What Makes a Better Nanobody Against a Phasin Domain-Containing Protein

The target, a phasin domain-containing protein from Betaproteobacteria: MSGWIGNSQAPEAVAEEATLSRFLEVGLQPVEARVAALERHGTDWLHTLIEEICEVEPPDAPNPAELAAWWGDLRANYTQWNQHLMQATLTLHEERQAEPISRFIGECPWRPLVDVARDVRAEVADAR

The starting nanobody, numbered sequentially like the target: QVQLVESGGGLVQAGGSLRLSCAASGFDLSTMNVWWYRQAPGKEREWVAAIDPITNQPWYADSVKGRFTISRDNAKNTVYLQMNSLKPEDTAVYYCNVKRATSPSAKRSYWGQGTQVTVSA

The two are predicted to dock like this:
């Protein structure tokens, strides 16, 4: 809840808003780019980020290459859950059935996607 | 300031085509889902189309499937809705919507001002 670091004086204050976006973008890059990011920022940076946004366990004591591979796997997992969100949203809109999006909210490990799902469900309820 | 701006609406005859644009400033659409909605006078807002900009997976309401195509141009930070074979029942104000999954702020849902599409018989 208070994991947001909105300090405008810190060198990385601008990057706080874009941290998830960077995770997603760099996660699509070749593994060498992910290794370079881990070397630049340290492995703790990735672990801290993921703990804030996803219910997942990192590998035990990974080397940088293993962590970079895991990052790529996590990125693919995020993409798959986003497709589930879109399918649940379609069912809510077209069939007026909220069970799939409510199930998504209970099952998805990605807090940013769960937050979007809650907003979508609330907006449909309020449109009446 | 975070903004979405729709454009490309207008008056067109049935069977015609229009391309709508949803241009973003203040944030990057390349990692976000974009939804298109429409609302005709006196009717509820209805969902039309959506795109997963990462995988390019498009989604369409049954009423527009086969006629509308959603796409994106990351260089212009813009999502498009190509509307072909337009019918009078497509007449509405069209809105794009983005929910910022990366924002810790209270406001995660952004709407454009809308663009009018009118299809004459």
């Amino acid at each position: 809840m208070s994991g947001w670091i909105g300090n405008s004086q810190a060198p990385e204050a601008v990057a706080e808003e874009a941290t998830l976006s960077r995770f997603l973008e760099v996660g699509l890059q070749p593994v060498e780019a992910r290794v370079a990011a881990l070397e630049r920022h340290g492995t703790d940076w990735l672990h801290t980020l993921i703990e804030e946004i996803c219910e997942v366990e990192p590998p035990d004591a990974p080397n940088p290459a293993e962590l970079a591979a895991w990052w790529g796997d996590l990125r693919a997992n995020y993409t798959q859950w986003n497709q589930h969100l879109m399918q649940a949203t379609l069912t809510l809109h077209e069939e007026r059935q909220a069970e799939p999006i409510s199930r998504f909210i209970g099952e998805c490990p990605w807090r940013p996607l769960v937050d979007v799902a809650r907003d979508v469900r609330a907006e449909v309820a309020d449109a009446r | 300031q975070v903004q979405l701006v729709e454009s490309g609406g207008g008056l067109v005859q049935a069977g015609g085509s229009l391309r709508l644009s949803c241009a973003a400033s203040g944030f990057d659409l390349s990692t976000m889902n974009v939804w298109w909605y429409r609302q005709a006078p006196g009717k509820e807002r209805e969902w039309v189309a959506a795109i997963d900009p990462i995988t390019n997976q498009p989604w369409y309401a049954d009423s527009v499937k086969g006629r509308f195509t959603i796409s994106r141009d990351n260089a212009k930070n813009t999502v498009y809705l190509q509307m072909n074979s337009l019918k009078p029942e497509d007449t509405a104000v069209y809105y794009c919507n983005v929910k910022r999954a990366t924002s810790p702020s209270a406001k995660r849902s952004y709407w454009g001002q809308g663009t009018q599409v009118t299809v004459s018989a």

All structures and changes in binding described here were predicted by computation, and none was confirmed by measurement.

Step 1. The first substitution was N33I, in the binder's CDR1. N33 had hydrogen-bonded to the target's N82 and rested against its M86. Predicted affinity fell sharply, and the starting design remained the running best. The variant could not be placed reliably on the target, so its contacts were unknown. Isoleucine cannot make that hydrogen bond, and its branch close to the backbone may also have fitted poorly.

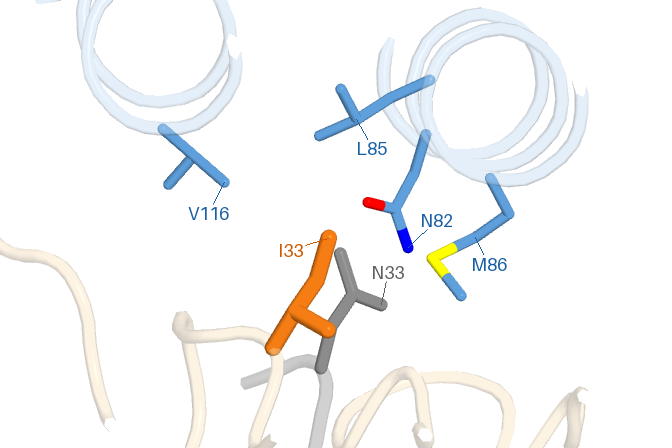
N33I is shown near target N82, L85, M86 and V116, with the old side chain gray, the new one orange and the target's residues blue. Only one of the repeated predictions is pictured each time, with dashes for its possible hydrogen bonds; only those that persist from model to model count as bonds in the text.

Step 2. K99V changed a CDR3 lysine that lay along the target's V116, D119 and V120 and formed a salt bridge with its E123. The variant ranked far lower and was dropped. Again no dependable pose emerged. A lysine offers a long hydrocarbon stem as well as a charge, and valine was plausibly too short to cover this stretch of helix.

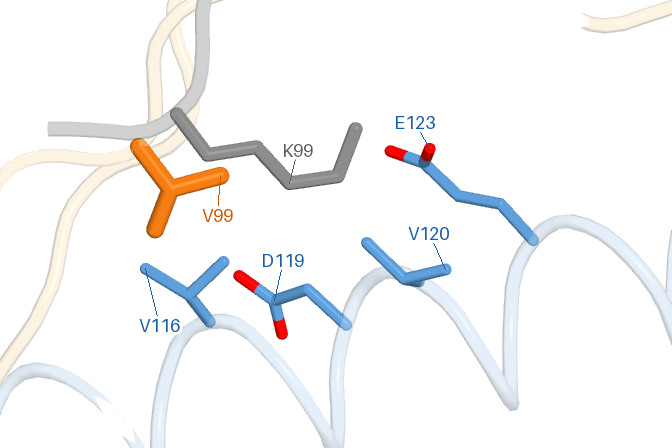
K99V is shown with target V116, D119, V120 and E123.

Step 3. R100K+S109G altered CDR3 where R100 formed a salt bridge with target E17 and S109 hydrogen-bonded to target E123. This design ranked lower and was set aside. Its placement was uncertain. Lysine keeps the charge but lacks arginine's broad hydrogen-bonding head, while glycine removes a hydroxyl and loosens the backbone. Either could have been responsible.

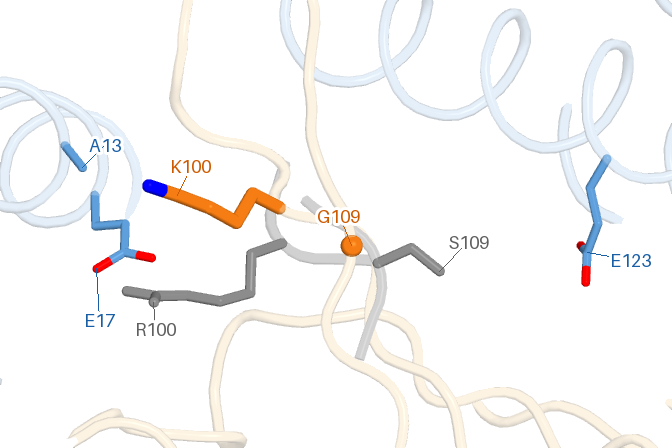
R100K+S109G is shown with target A13, E17 and E123.

Step 4. P104S replaced a CDR3 proline that had no consistent contact with the target. Predicted affinity was essentially unchanged, and the proline stayed. The serine only grazed target A13, while the binder shifted and brought its Y110 against target I5. This position appeared to contribute little with either side chain.

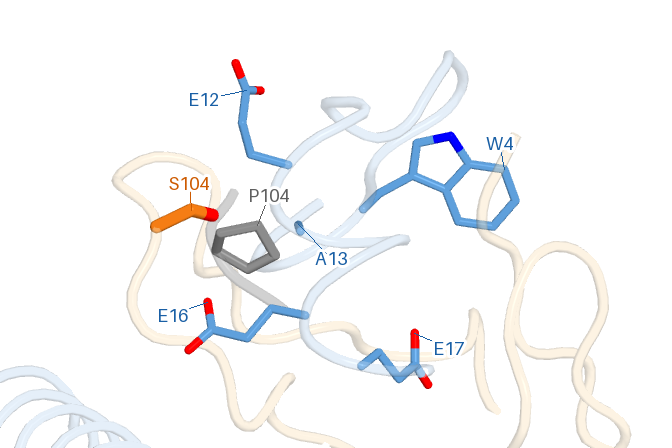
P104S is shown with target W4, E12, A13, E16 and E17.

Step 5. N33F+T102S combined a change at the CDR1 asparagine touching target N82 and M86 with one at a CDR3 threonine that just brushed target E17. The pair ranked about level with the running best and was not kept. F33 lay against the target's N82, M86, L113 and V116, and S102 made no lasting contact. The pose moved, and binder W47 left target E94. The ring's wider packing may have offset the lost hydrogen bond, so that bond did not seem indispensable.

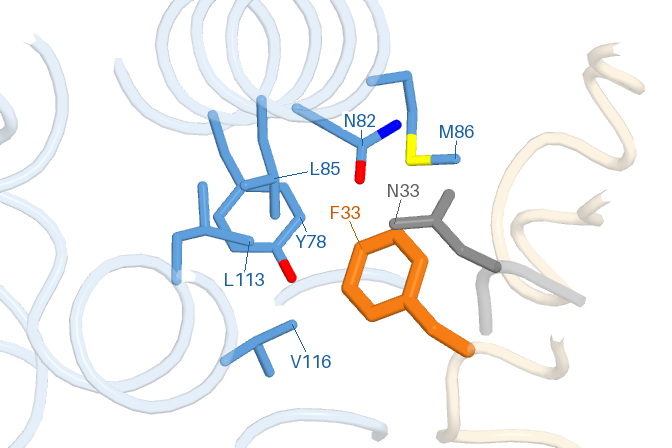
N33F is shown with target Y78, N82, L85, M86, L113 and V116.

Step 6. N33T put a small polar residue in place of the asparagine bonded to target N82 and packed against M86. Predicted affinity dropped steeply, leaving the starting design in front. No trustworthy pose was found. Threonine and isoleucine both branch at the first side-chain carbon, whereas asparagine and phenylalanine do not. Shape therefore seemed to explain this position better than polarity.

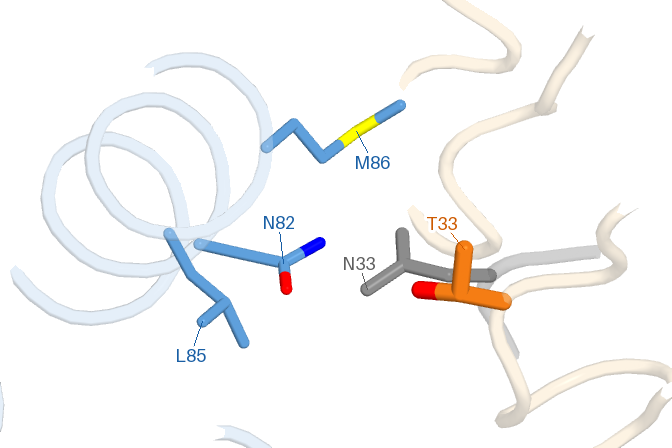
N33T is shown with target N82, L85 and M86.

Step 7. S109N exchanged the CDR3 serine that hydrogen-bonded to target E123. The design ranked higher and became the running best. N109 kept that bond, but the pose shifted: binder R108 gained a salt bridge with target D119, and binder W35 lost contact with target T89. The longer amide may have let the loop settle more favorably against the acidic helix.

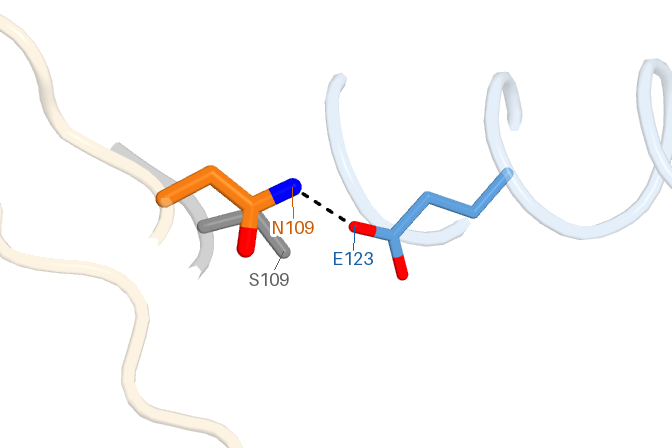
S109N is shown with target E123.

Step 8. I54D placed an acid in CDR2, where isoleucine had leaned on the target's R75 and T79. Predicted affinity rose, and D54 was carried forward. The aspartate formed a salt bridge with R75 and hydrogen-bonded to T79 while still packing against it. In CDR1, S30 gained a hydrogen bond to target E25, and T31 also met E25. A carboxylate probably suited these charged and polar neighbors better than a hydrocarbon did.

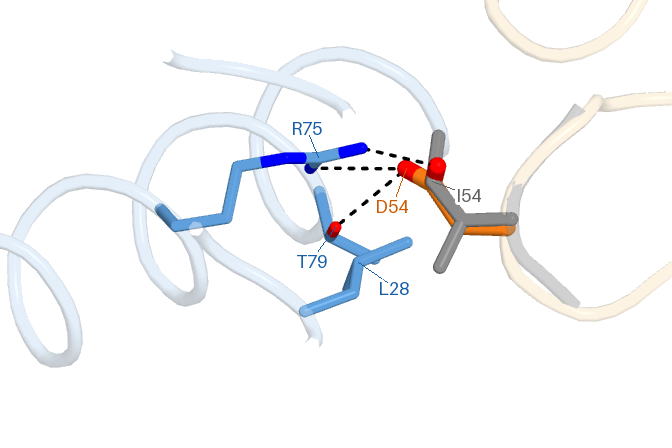
I54D is shown with target L28, R75 and T79.

Step 9. A101L enlarged a CDR3 alanine that touched target P112. The variant ranked above the running best and replaced it. Leucine retained P112 and also reached target L20. The likely reason was that it filled hydrophobic space which a methyl group had left open, with no loss of contacts elsewhere.

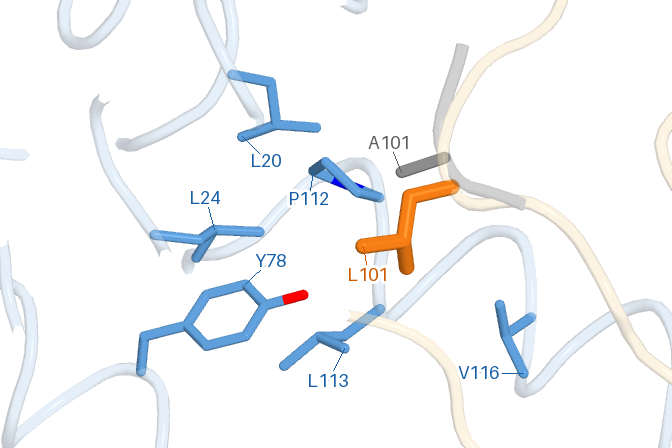
A101L is shown with target L20, L24, Y78, P112, L113 and V116.

Step 10. P53R replaced a CDR2 proline in only faint contact with target N82. Predicted affinity fell a long way, and the substitution was discarded. R53 formed a salt bridge with target E25 but sat near the positive R75. The binder shifted, and although its D52 gained a hydrogen bond to target N82, S30 lost its bond to E25 and T31 came away from target L24. Repulsion and the loss of proline's backbone constraint may have outweighed the new interactions.

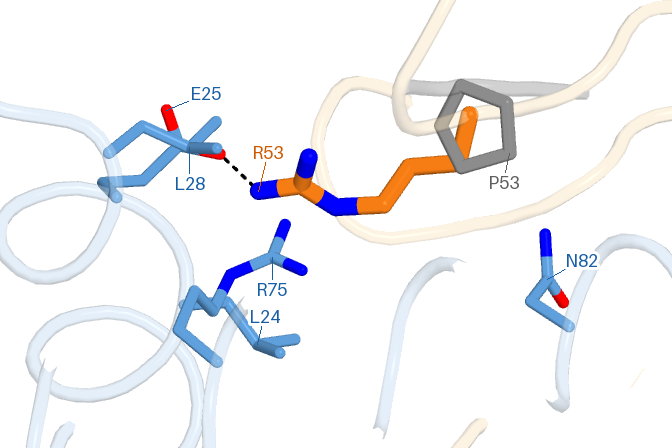
P53R is shown with target L24, E25, L28, R75 and N82.

Step 11. D54T+T55N changed adjacent CDR2 residues. D54 had been paired with the target's R75 and T79, and T55 had hydrogen-bonded to its Q83. The result ranked lower, so the running best stood. T54 packed against target L28 and T79 and kept only a hydrogen bond to R75, while N55 scarcely reached Q83. Binder D52 lost its bond to Q83 and W59 left target L90, although binder M32 and S103 picked up target E17 and E16, respectively. Losing the salt bridge was a plausible cause, but the substitutions could not be separated.

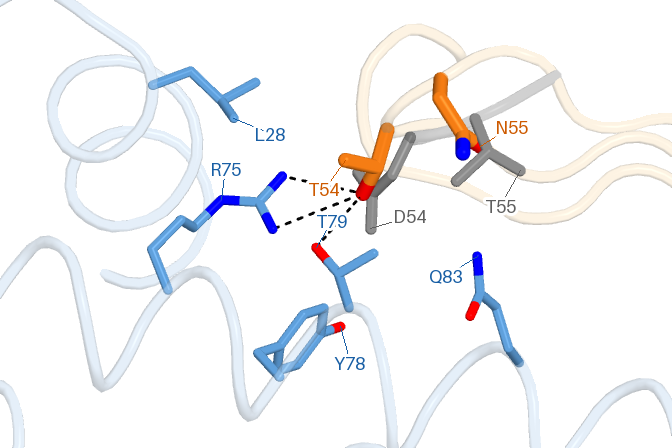
D54T+T55N is shown with target L28, R75, Y78, T79 and Q83.

Step 12. K99Y put an aromatic ring in place of the lysine that spanned the target's V116, D119 and V120 and paired with E123. Predicted affinity held roughly steady, and the running best was retained. Tyrosine preserved the packing without the salt bridge. Binder R108 gained a salt bridge with target D115, while L101 lost target P112. Set beside the valine result, this suggested that reach mattered more than charge at position 99.

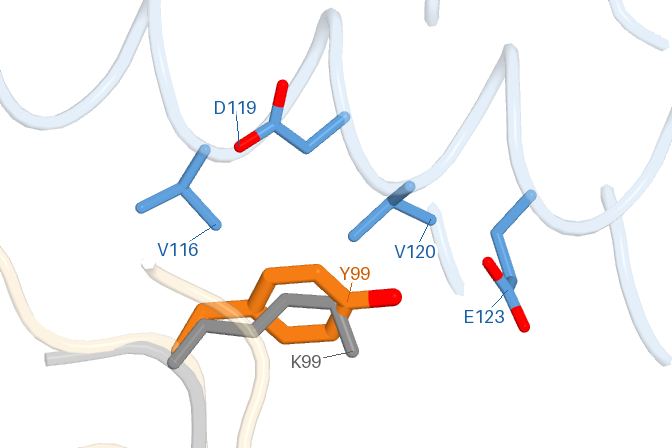
K99Y is shown with target V116, D119, V120 and E123.

Step 13. T31I+K99Y joined the same lysine replacement to a change in CDR1, where T31 touched target L24 and E25. This combination ranked higher, and both substitutions entered the running best. I31 added target S21 to those contacts, and Y99 packed as in step 12. Binder W35 reached target L90, and R108 engaged target D115 and V116. Binder T55 lost its bond to Q83, while D62 moved away from the like-charged target E94. Since K99Y alone had been neutral, the gain probably came from isoleucine's larger nonpolar surface, though it might have depended on having Y99 too.

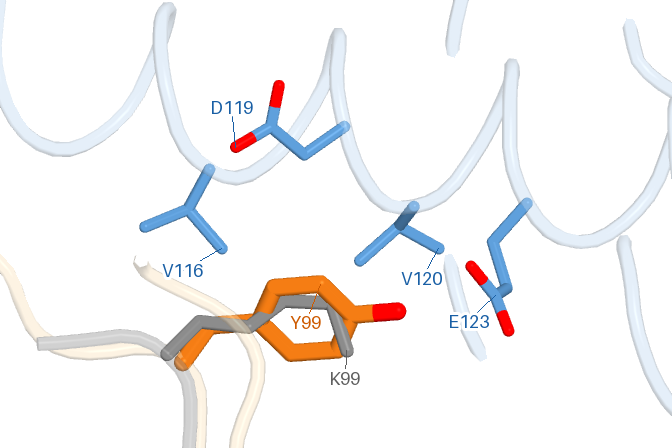
K99Y, from the T31I+K99Y pair, is shown with target V116, D119, V120 and E123.

Step 14. T55A trimmed a CDR2 threonine that by then only skimmed target T79 and Q83. The ranking barely moved, and T55 was kept. Alanine made no persistent contact. Binder D52 traded its hydrogen bond to Q83 for packing against target M86, and D54 stopped packing against T79. The threonine seemed to matter little in this design.

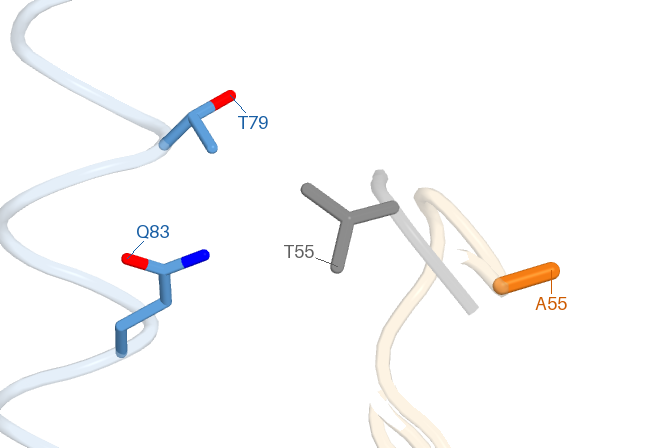
T55A is shown with target T79 and Q83.

Step 15. D54I restored the original isoleucine in place of the aspartate that formed a salt bridge with target R75 and touched T79. Predicted affinity fell, so D54 remained. I54 lay against target Y78 and T79 without the salt bridge. Binder S30 and I31 both lost target E25, which apparently was not offset by D28 leaving that like charge or by M32 reaching target E17. This mirrored step 8 and supported the inference that an acid suits position 54.

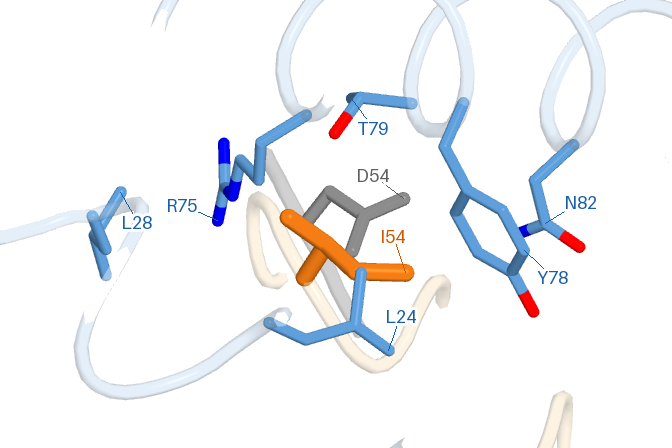
D54I is shown with target L24, L28, R75, Y78, T79 and N82.

Step 16. P53R was tested on the updated running best, whose proline still only grazed target N82. It ranked far lower and was not adopted. R53 again sat near target R75, this time without a salt bridge to E25. Binder D52 and T55 gained hydrogen bonds to target N82 and Q83, respectively, but binder I31, W35 and R108 lost their packing against L24, L90 and V116, and D62 moved back near target E94. Both attempts pointed to a bulky positive residue being poorly suited here.

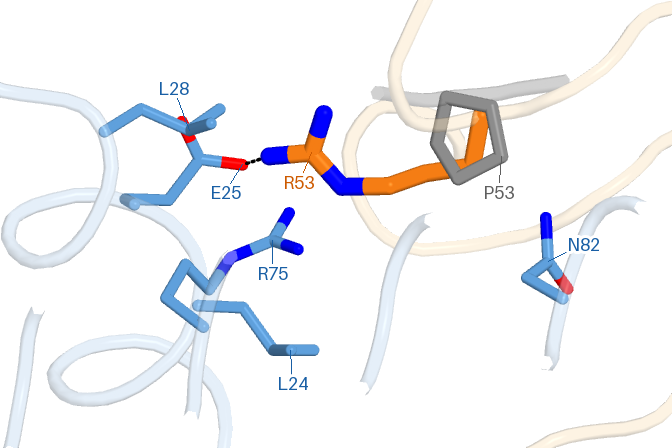
P53R is shown with target L24, E25, L28, R75 and N82.

The best design overall came from step 13 and carried T31I+I54D+K99Y+A101L+S109N. It ranked far higher than the start, and its interface was predicted with confidence.

Its sequence: QVQLVESGGGLVQAGGSLRLSCAASGFDLSIMNVWWYRQAPGKEREWVAAIDPDTNQPWYADSVKGRFTISRDNAKNTVYLQMNSLKPEDTAVYYCNVYRLTSPSAKRNYWGQGTQVTVSA

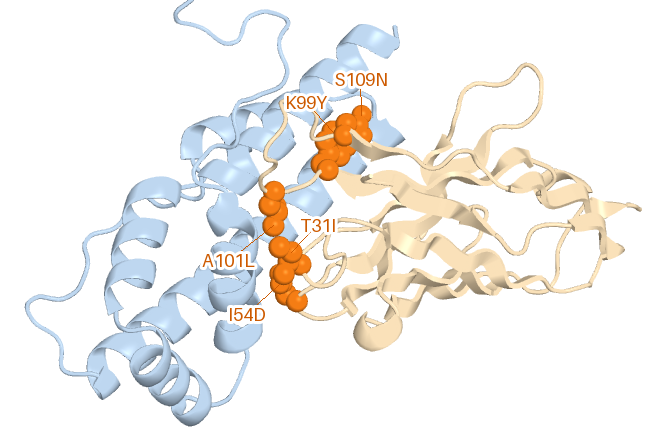
The whole final complex is shown with the target pale blue, the binder pale orange and the side chains that differ from the start as orange spheres.

Against this target, the predictions favored nonpolar bulk on the hydrophobic patches of the helices: binder L101 against L20 and P112, I31 against L24, and a long or aromatic residue at 99 across V116, D119 and V120. Binder W35, W47 and W59 covered the stretch from target M86 to E94, with Y37 at H93, although none of these was varied.

Around that packing, the predictions favored complementary polar groups: an acid at binder 54 for target R75, an amide at 109 for E123, and asparagine at 33 for N82, where phenylalanine was tolerated alongside T102S. The modelled interface also paired binder R100 with target E17, R108 with D115 and D119, and E44 with R96. Binder positions 55 and 104 appeared forgiving. The predictions disfavored isoleucine or threonine at 33, a short valine at 99, removal of the acid at 54, the R100K+S109G pair, and arginine in place of P53 beside the target's R75.